The target is a lipoyl-binding domain-containing protein from Bacillota.

Target sequence: MAKYEVNMPKFGATMEDGEIVEWYKNVGDPVKKGDKLCSIMTEKLTNDLEAMHDGTLTEISTQVGEKANCGDIIGYIED

Starting antibody Fv, numbered sequentially along each chain: VH: QVQLKQSDAELVKPGASVKISCKASGYTFTDYAIHWVKQKPEQGLDWIGYINPSSGDTKYNEKFKDKVTLTADKSSSTASMHLNSLTSEDSAVYFCKRFSAYSYYWGQGTTLTVSS VL: DILMTQSHKFMSTSVGDRVSITCKASQDIKNYLAWYQQKPGRSPKVLIYSASNRATGVPDRFTGSGSGTDFTLTISNVQSEDLTDYFCQQSNSLPFTFGVGTKLELK

Predicted structure:
């Protein structure tokens, strides 16, 4: 049984943070590697974050409308 | 279109068990969890738990863990909630729900009446 | 468990009025709060998510505000169809918990 962090990605060299525009999955939902988890808006673009692991999305730490710094934990996937 | 259709109202005696079902259509059943909620008349709602229908993984509100068992059948796209050892405190409307962006798709509710 | 308190079980109002319904969390839940409307015999309908975002199709007379522990749903220009039940829900941590609700009634 493993618990994986979902981290705010760094999409570009100048990116410091991102804002969650939408979650496509929520607490309890199945995820597969490559599934879109959420949409993230940065200063320059809006891009999707994909799951890096199979499992269950068990936590969302950063909700729609909130920002997180690159590298911050924004959720967890457990298998 | 996404639809969650719940089983019909139940009238049962104390001490019995019951299964409330939630049949999903309009989407891939294994892509989203099914959550369950209890609502007593004139009272608040209680979150019961969820099931991941892909893996069978469950999470329960501690207050329901000895009362409720959640299951999911992939072949029929049906999630079920089993309630045991029924008492009058279990009389309520029970809802299943599935995440949708910022909200949930809700089933129509199943009324359970426990009466001698 | 996070306790969600709605201080008024009943509130009386008139069509055209402005009314505010409050919800207080027993600990910091950031903006992880939703407001629901529920009409008799129906399933709940989300009005506001993430404390202040209006759900699609919800009239702009419904406004959510607050963060942390204190939250408010404001209904401006109350309509007759608004005279029903409203409750909050936190999604900060499991178990998800709900306020017991506030019923808006005709004065």
């Amino acid at each position: 049984m493993a618990k994986y962090e979902v981290n705010m990605p760094k999409f570009g060299a100048t990116m410091e943070d991102g804002e969650i525009v939408e979650w496509y999955k929520n607490v309890g939902d199945p995820v597969k590697k490559g599934d879109k988890l959420c949409s993230i808006m940065t200063e320059k673009l809006t891009n999707d974050l994909e799951a890096m692991h199979d499992g269950t999305l068990t936590e969302i730490s950063t909700q729609v409308g909130e920002k997180a710094n690159c590298g911050d934990i924004i959720g967890y996937i457990e298998d | 279109q996404v639809q969650l259709k719940q089983s019909d109202a139940e009238l049962v005696k104390p001490g019995a068990s019951v299964k409330i079902s939630c049949k999903a259509s309009g989407y891939t059943f294994t892509d989203y969890a099914i959550h369950w909620v209890k609502q007593k008349p004139e009272q608040g709602l209680d979150w019961i738990g969820y099931i991941n229908p892909s893996s069978g993984d469950t999470k329960y509100n501690e207050k329901f863990k000895d009362k409720v068992t959640l299951t999911a059948d992939k072949s029929s796209s049906t999630a079920s909630m089993h309630l045991n050892s029924l008492t009058s405190e279990d009389s309520a409307v029970y809802f299943c729900k599935r995440f949708s962006a910022y909200s949930y798709y809700w089933g129509q509710g199943t009324t359970l009446t426990v009466s001698s | 468990d996070i306790l969600m308190t709605q201080s008024h079980k009943f509130m009386s109002t008139s069509v055209g009025d402005r009314v505010s319904i409050t919800c207080k969390a027993s600990q910091d839940i950031k903006n992880y709060l939703a407001w629901y409307q529920q009409k008799p015999g129906r399933s709940p309908k989300v009005l506001i998510y993430s404390a202040s975002n209006r759900a699609t199709g919800v009239p702009d007379r419904f406004t959510g505000s607050g963060s942390g522990t204190d939250f408010t749903l404001t209904i401006s220009n109350v309509q007759s169809e608004d005279l029903t039940d409203y409750f909050c829900q936190q999604s900060n941590s499991l178990p998800f918990t709900f306020g017991v609700g506030t019923k808006l009634e005709l004065k």

All structures and binding changes here are computed predictions, not measurements.

## Light-chain Y32N

Problem: What follows from light-chain Y32N, in CDR-L1?

Solution: The substitution is computed to be about neutral, and the starting design stays. Tyrosine hydrogen-bonds to the target's E66 and S61 backbone and rests against Q63 and E66. Asparagine keeps only the Q63 contact, so those hydrogen bonds seem to bring little net benefit.

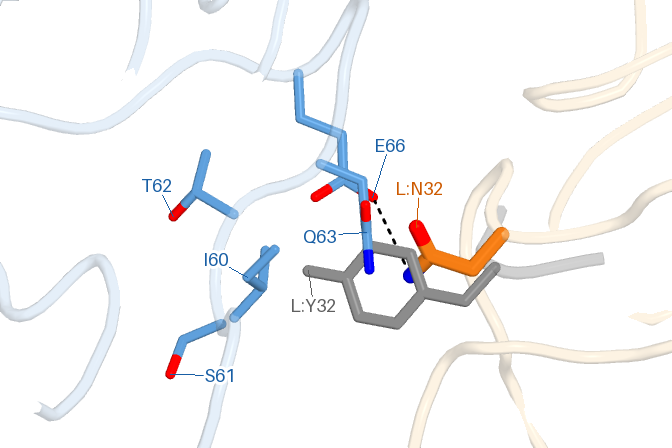
Light-chain Y32N near target S61, Q63 and E66, with the old side chain gray, the new one orange and target residues blue. These views use one predicted model apiece and draw its polar contacts as dashes; the discussion ignores those that don't recur across predictions.

## Heavy-chain F99I

Problem: How does heavy-chain F99I, in CDR-H3, fare?

Solution: It is computed to be unfavorable and is dropped. Phenylalanine lies along target W23, Y24, K25 and N26, while isoleucine reaches only N26. A branched side chain probably cannot replace the broad ring, even though heavy-chain A101 gains contact with target E22.

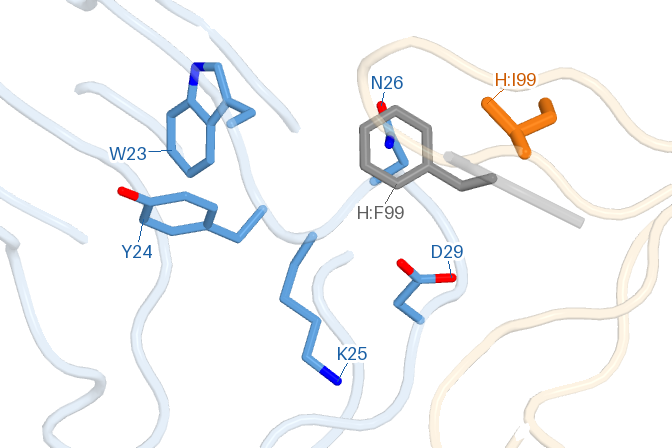
Heavy-chain F99I beside target W23 through N26.

## Heavy-chain N52L

Problem: What does heavy-chain N52L do in CDR-H2?

Solution: This variant is computed to be strongly unfavorable and is discarded. Asparagine sits against target P30 and hydrogen-bonds to T56. With leucine, no reliable binding pose emerges, perhaps because the site needs a compact polar group.

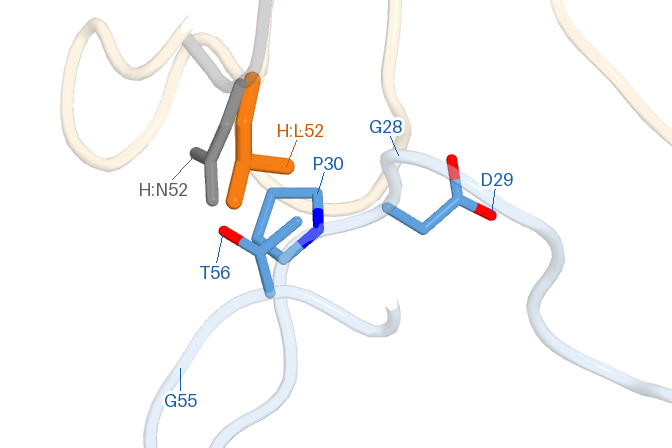
Heavy-chain N52L laid onto the earlier pose, near target P30 and T56.

## Light-chain Y32F

Problem: What happens with light-chain Y32F?

Solution: Computed to be favorable, it becomes the best design so far. Without its hydroxyl, the ring gives up hydrogen bonding and settles along target I60, S61, T62 and Q63. Light-chain K30 and N31 gain hydrogen bonds to the backbone of target S61 and V64, respectively. The gain may come from a closer fit of the whole loop.

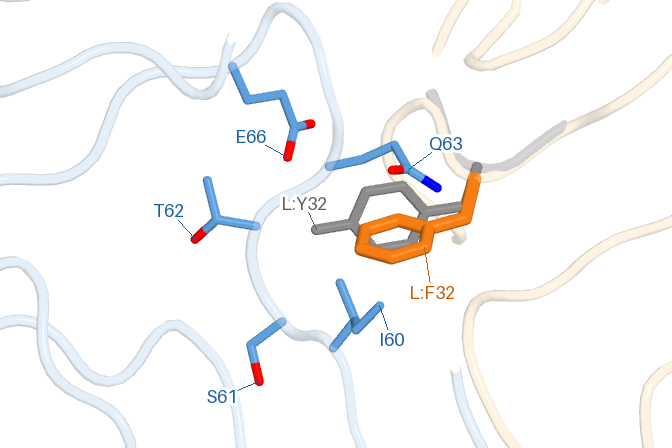
Light-chain Y32F beside target I60 through Q63 and E66.

## Heavy-chain A101S

Problem: How does heavy-chain A101S, in CDR-H3, compare with the best design so far?

Solution: The computed effect is neutral, so alanine stays. It only grazes target E22 and W23, whereas serine hydrogen-bonds to E22. That bond may merely repay the cost of taking water away from both groups.

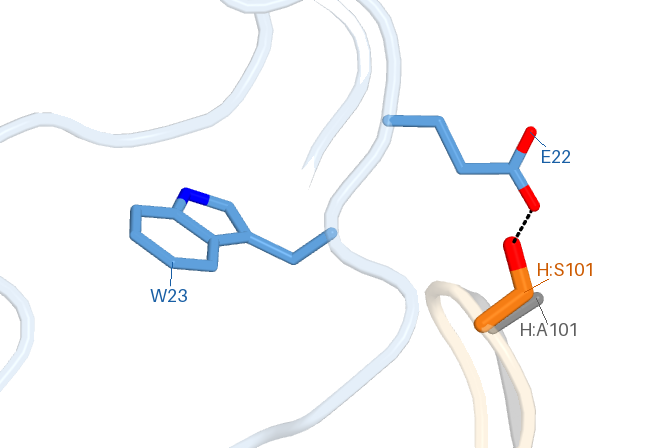
Heavy-chain A101S near target E22 and W23.

## Heavy-chain A101W

Problem: And heavy-chain A101W?

Solution: Tryptophan is computed to be unfavorable and is not kept. It presses against target E22 and Y24, but heavy-chain Y102 loses its own contact with E22. The bulky ring may displace its neighbor.

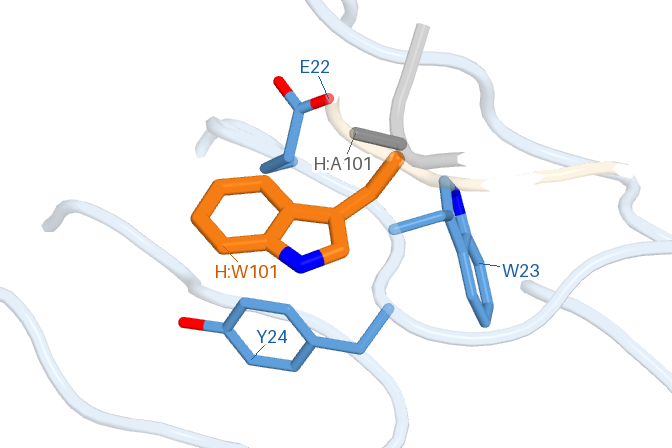
Heavy-chain A101W near target E22, W23 and Y24.

## Heavy-chain Y50D and light-chain N31S

Problem: What comes of heavy-chain Y50D, in CDR-H2, with light-chain N31S, in CDR-L1?

Solution: The pair is computed to be strongly unfavorable and is dropped. Tyrosine had covered target V27, G28 and T56. Asparagine had touched target Q63 and E66 and hydrogen-bonded to the V64 backbone. The variant has no dependable pose, and neither substitution can be singled out.

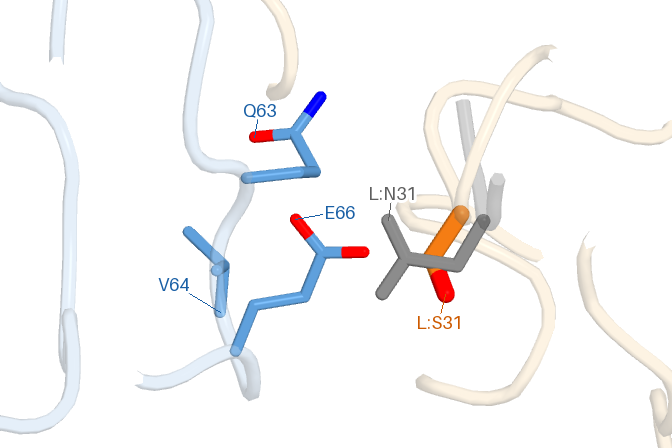
Light-chain N31S laid onto the earlier pose, near target Q63, V64 and E66.

## Heavy-chain Y102R

Problem: What is the effect of heavy-chain Y102R, in CDR-H3?

Solution: Arginine is computed to be favorable and joins the best design so far. Where tyrosine only leaned on target E22, arginine forms a salt bridge, so pairing opposite charges is the likely benefit. Heavy-chain Y104 also gains a hydrogen bond to target N26, and light-chain S50 a contact with target Q63.

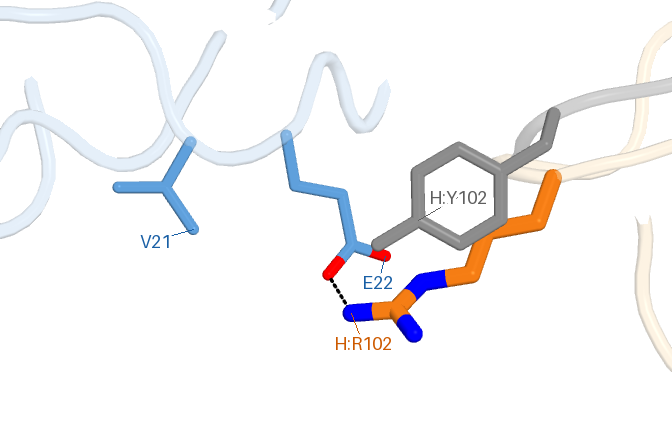
Heavy-chain Y102R near target V21 and E22.

## Light-chain Y49N and S50D

Problem: How do light-chain Y49N, in the framework, and S50D, in CDR-L2, fare together?

Solution: They are computed to be unfavorable, and neither is kept. Asparagine loses tyrosine's contact with target V64. Aspartate still touches V64 but gives up serine's packing and hydrogen bond with target Q63. The heavy-chain R102 salt bridge also disappears, suggesting a wider shift.

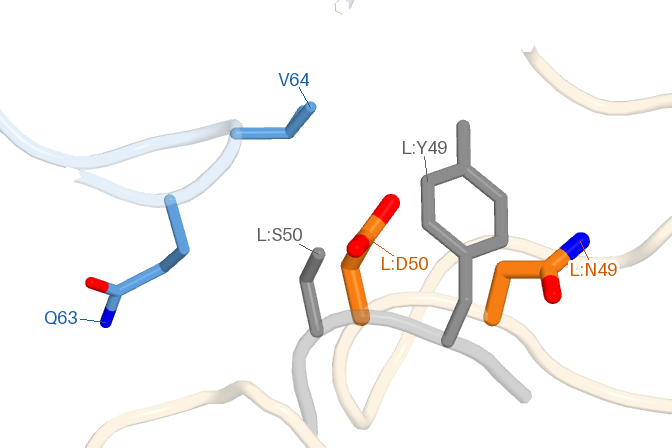
Light-chain Y49N and S50D near target Q63 and V64.

## Heavy-chain F99L and light-chain F32S

Problem: What results from heavy-chain F99L with light-chain F32S?

Solution: The combination is computed to be unfavorable and is set aside. Leucine, like isoleucine earlier, keeps only target N26. Serine hydrogen-bonds to target Q63 but no longer covers I60 through T62. Lost ring surface is a plausible cause, though each substitution's share is unknown.

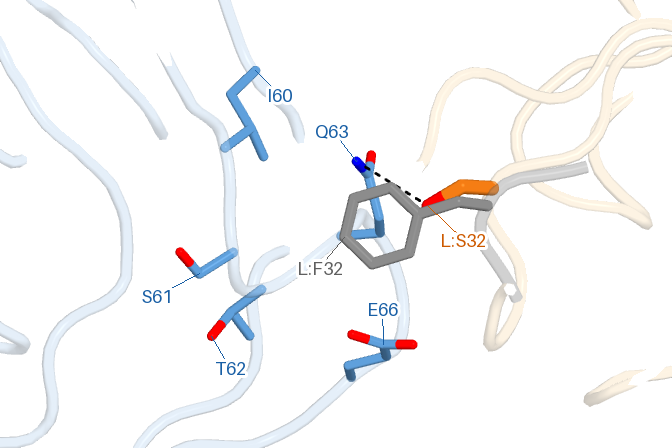
Light-chain F32S beside target I60 through Q63 and E66.

## Heavy-chain Y32L and A33I

Problem: What do heavy-chain Y32L and A33I do in CDR-H1?

Solution: Together they are computed to be strongly unfavorable and are dropped. Tyrosine had rested on target D29, while alanine sat against G28 with its backbone hydrogen-bonded to D29. No convincing pose remains, and either substitution could be responsible.

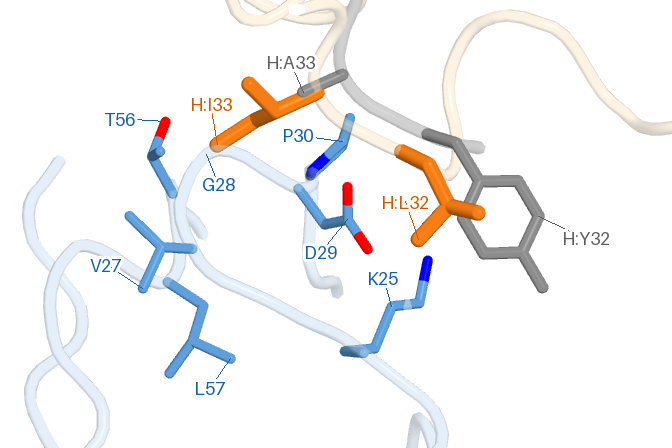
Heavy-chain Y32L and A33I laid onto the earlier pose, near target G28 and D29.

## Heavy-chain A33L

Problem: How does heavy-chain A33L fare alone?

Solution: It too is computed to be strongly unfavorable, with no reliable pose, so alanine stays. Target G28 has no side chain, which lets the alanine approach the backbone closely. Leucine probably cannot fit that gap.

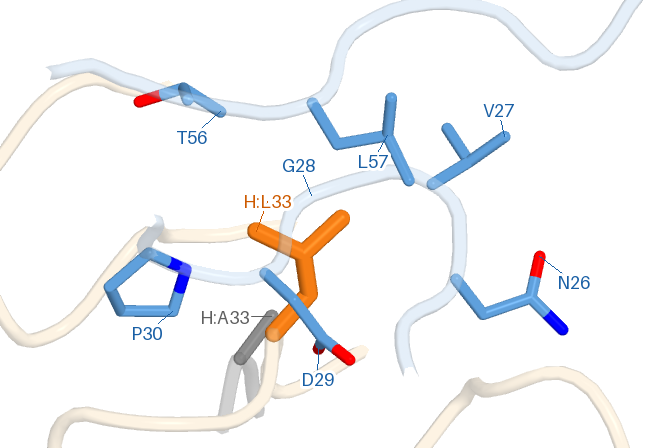
Heavy-chain A33L laid onto the earlier pose, near target G28 and D29.

## Heavy-chain A33V

Problem: What about heavy-chain A33V?

Solution: Valine is also computed to be strongly unfavorable and is discarded, again without a trustworthy pose. Even modest added bulk seems incompatible with the close approach to target G28 and D29.

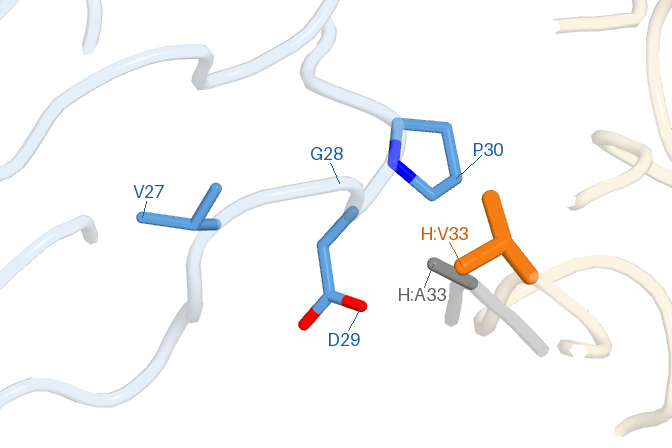
Heavy-chain A33V near target V27 through P30.

## Light-chain S50P

Problem: What follows from light-chain S50P?

Solution: The computed result is about neutral, and serine stays. Proline keeps the packing against target Q63 and V64, while light-chain Y49 takes over hydrogen bonding to Q63. That may offset the loss of serine's bond, though heavy-chain F99 and Y104 also shed contacts.

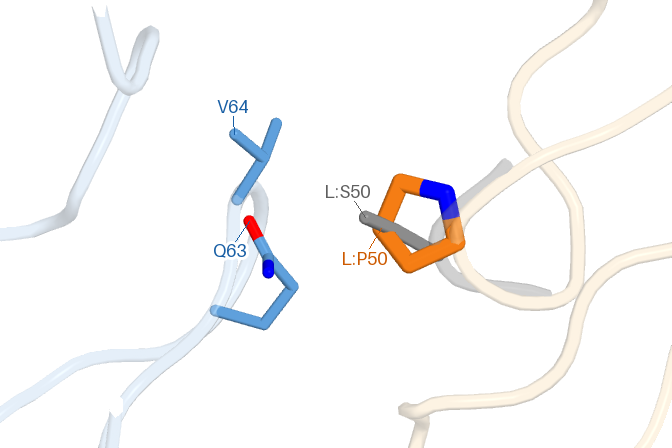
Light-chain S50P near target Q63 and V64.

## Light-chain Y49D

Problem: How does light-chain Y49D compare?

Solution: Aspartate is computed to be unfavorable and is not kept. Like asparagine earlier, it makes no stable contact with the target. Tyrosine's ring probably gives the nonpolar target V64 a cover that short polar side chains cannot.

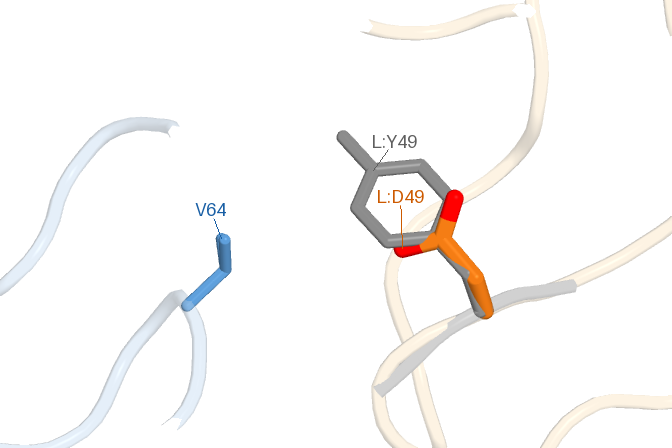
Light-chain Y49D near target V64.

## Heavy-chain Y32N and A101F

Problem: What comes of heavy-chain Y32N with A101F?

Solution: This variant is computed to be unfavorable and is dropped. Asparagine keeps the contact with target D29 and adds a hydrogen bond. Phenylalanine extends alanine's reach from target E22 to Y24, but heavy-chain F99 loses target W23. Crowding would echo the tryptophan result, although Y32N may also contribute.

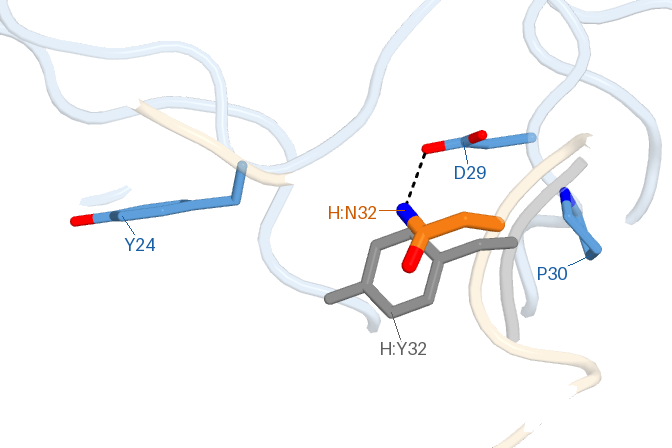
Heavy-chain Y32N near target Y24, D29 and P30.

## Heavy-chain D31S and light-chain N31K

Problem: What happens with heavy-chain D31S, in CDR-H1, and light-chain N31K?

Solution: The pair is computed to be favorable, and both are kept. Serine preserves aspartate's backbone hydrogen bond to target K25. Lysine still lies against target Q63 and E66, trading a hydrogen bond to the V64 backbone for one from its own backbone to E66. Added net positive charge may suit this acidic surface, but the contacts do not settle the cause or which substitution matters.

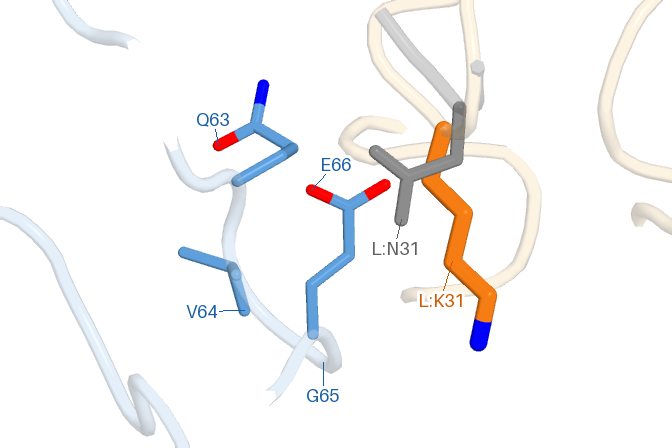
Light-chain N31K beside target Q63 through E66.

## What this target wants

The best design overall carries light-chain N31K and Y32F and heavy-chain D31S and Y102R. It is computed to be far more favorable than the start, with a confidently predicted interface.

Final sequence: VH: QVQLKQSDAELVKPGASVKISCKASGYTFTSYAIHWVKQKPEQGLDWIGYINPSSGDTKYNEKFKDKVTLTADKSSSTASMHLNSLTSEDSAVYFCKRFSARSYYWGQGTTLTVSS VL: DILMTQSHKFMSTSVGDRVSITCKASQDIKKFLAWYQQKPGRSPKVLIYSASNRATGVPDRFTGSGSGTDFTLTISNVQSEDLTDYFCQQSNSLPFTFGVGTKLELK

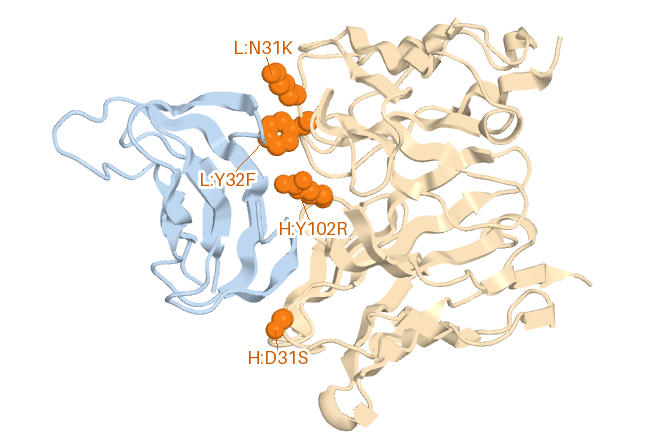
The final complex, with the target pale blue, the binder pale orange and side chains that differ from the start as orange spheres.

The predictions favor aromatic rings at heavy-chain 99 along target W23 through N26, and at light-chain 49 over target V64. At light-chain 32 they favor phenylalanine, lying along target I60 through Q63. Around target G28, P30 and T56, they favor keeping the small heavy-chain A33 and polar N52, and probably Y50, which was changed only in a pair.

Target E22 is best met by arginine at heavy-chain 102, with a small residue at 101. Heavy-chain S31 and light-chain K31 are favored as a pair.

The predictions argue against added bulk at heavy-chain 33 or 101, leucine at heavy-chain 52, aliphatic replacements for heavy-chain F99 and short polar residues at light-chain 49. An extra hydrogen bond alone does not assure a predicted gain.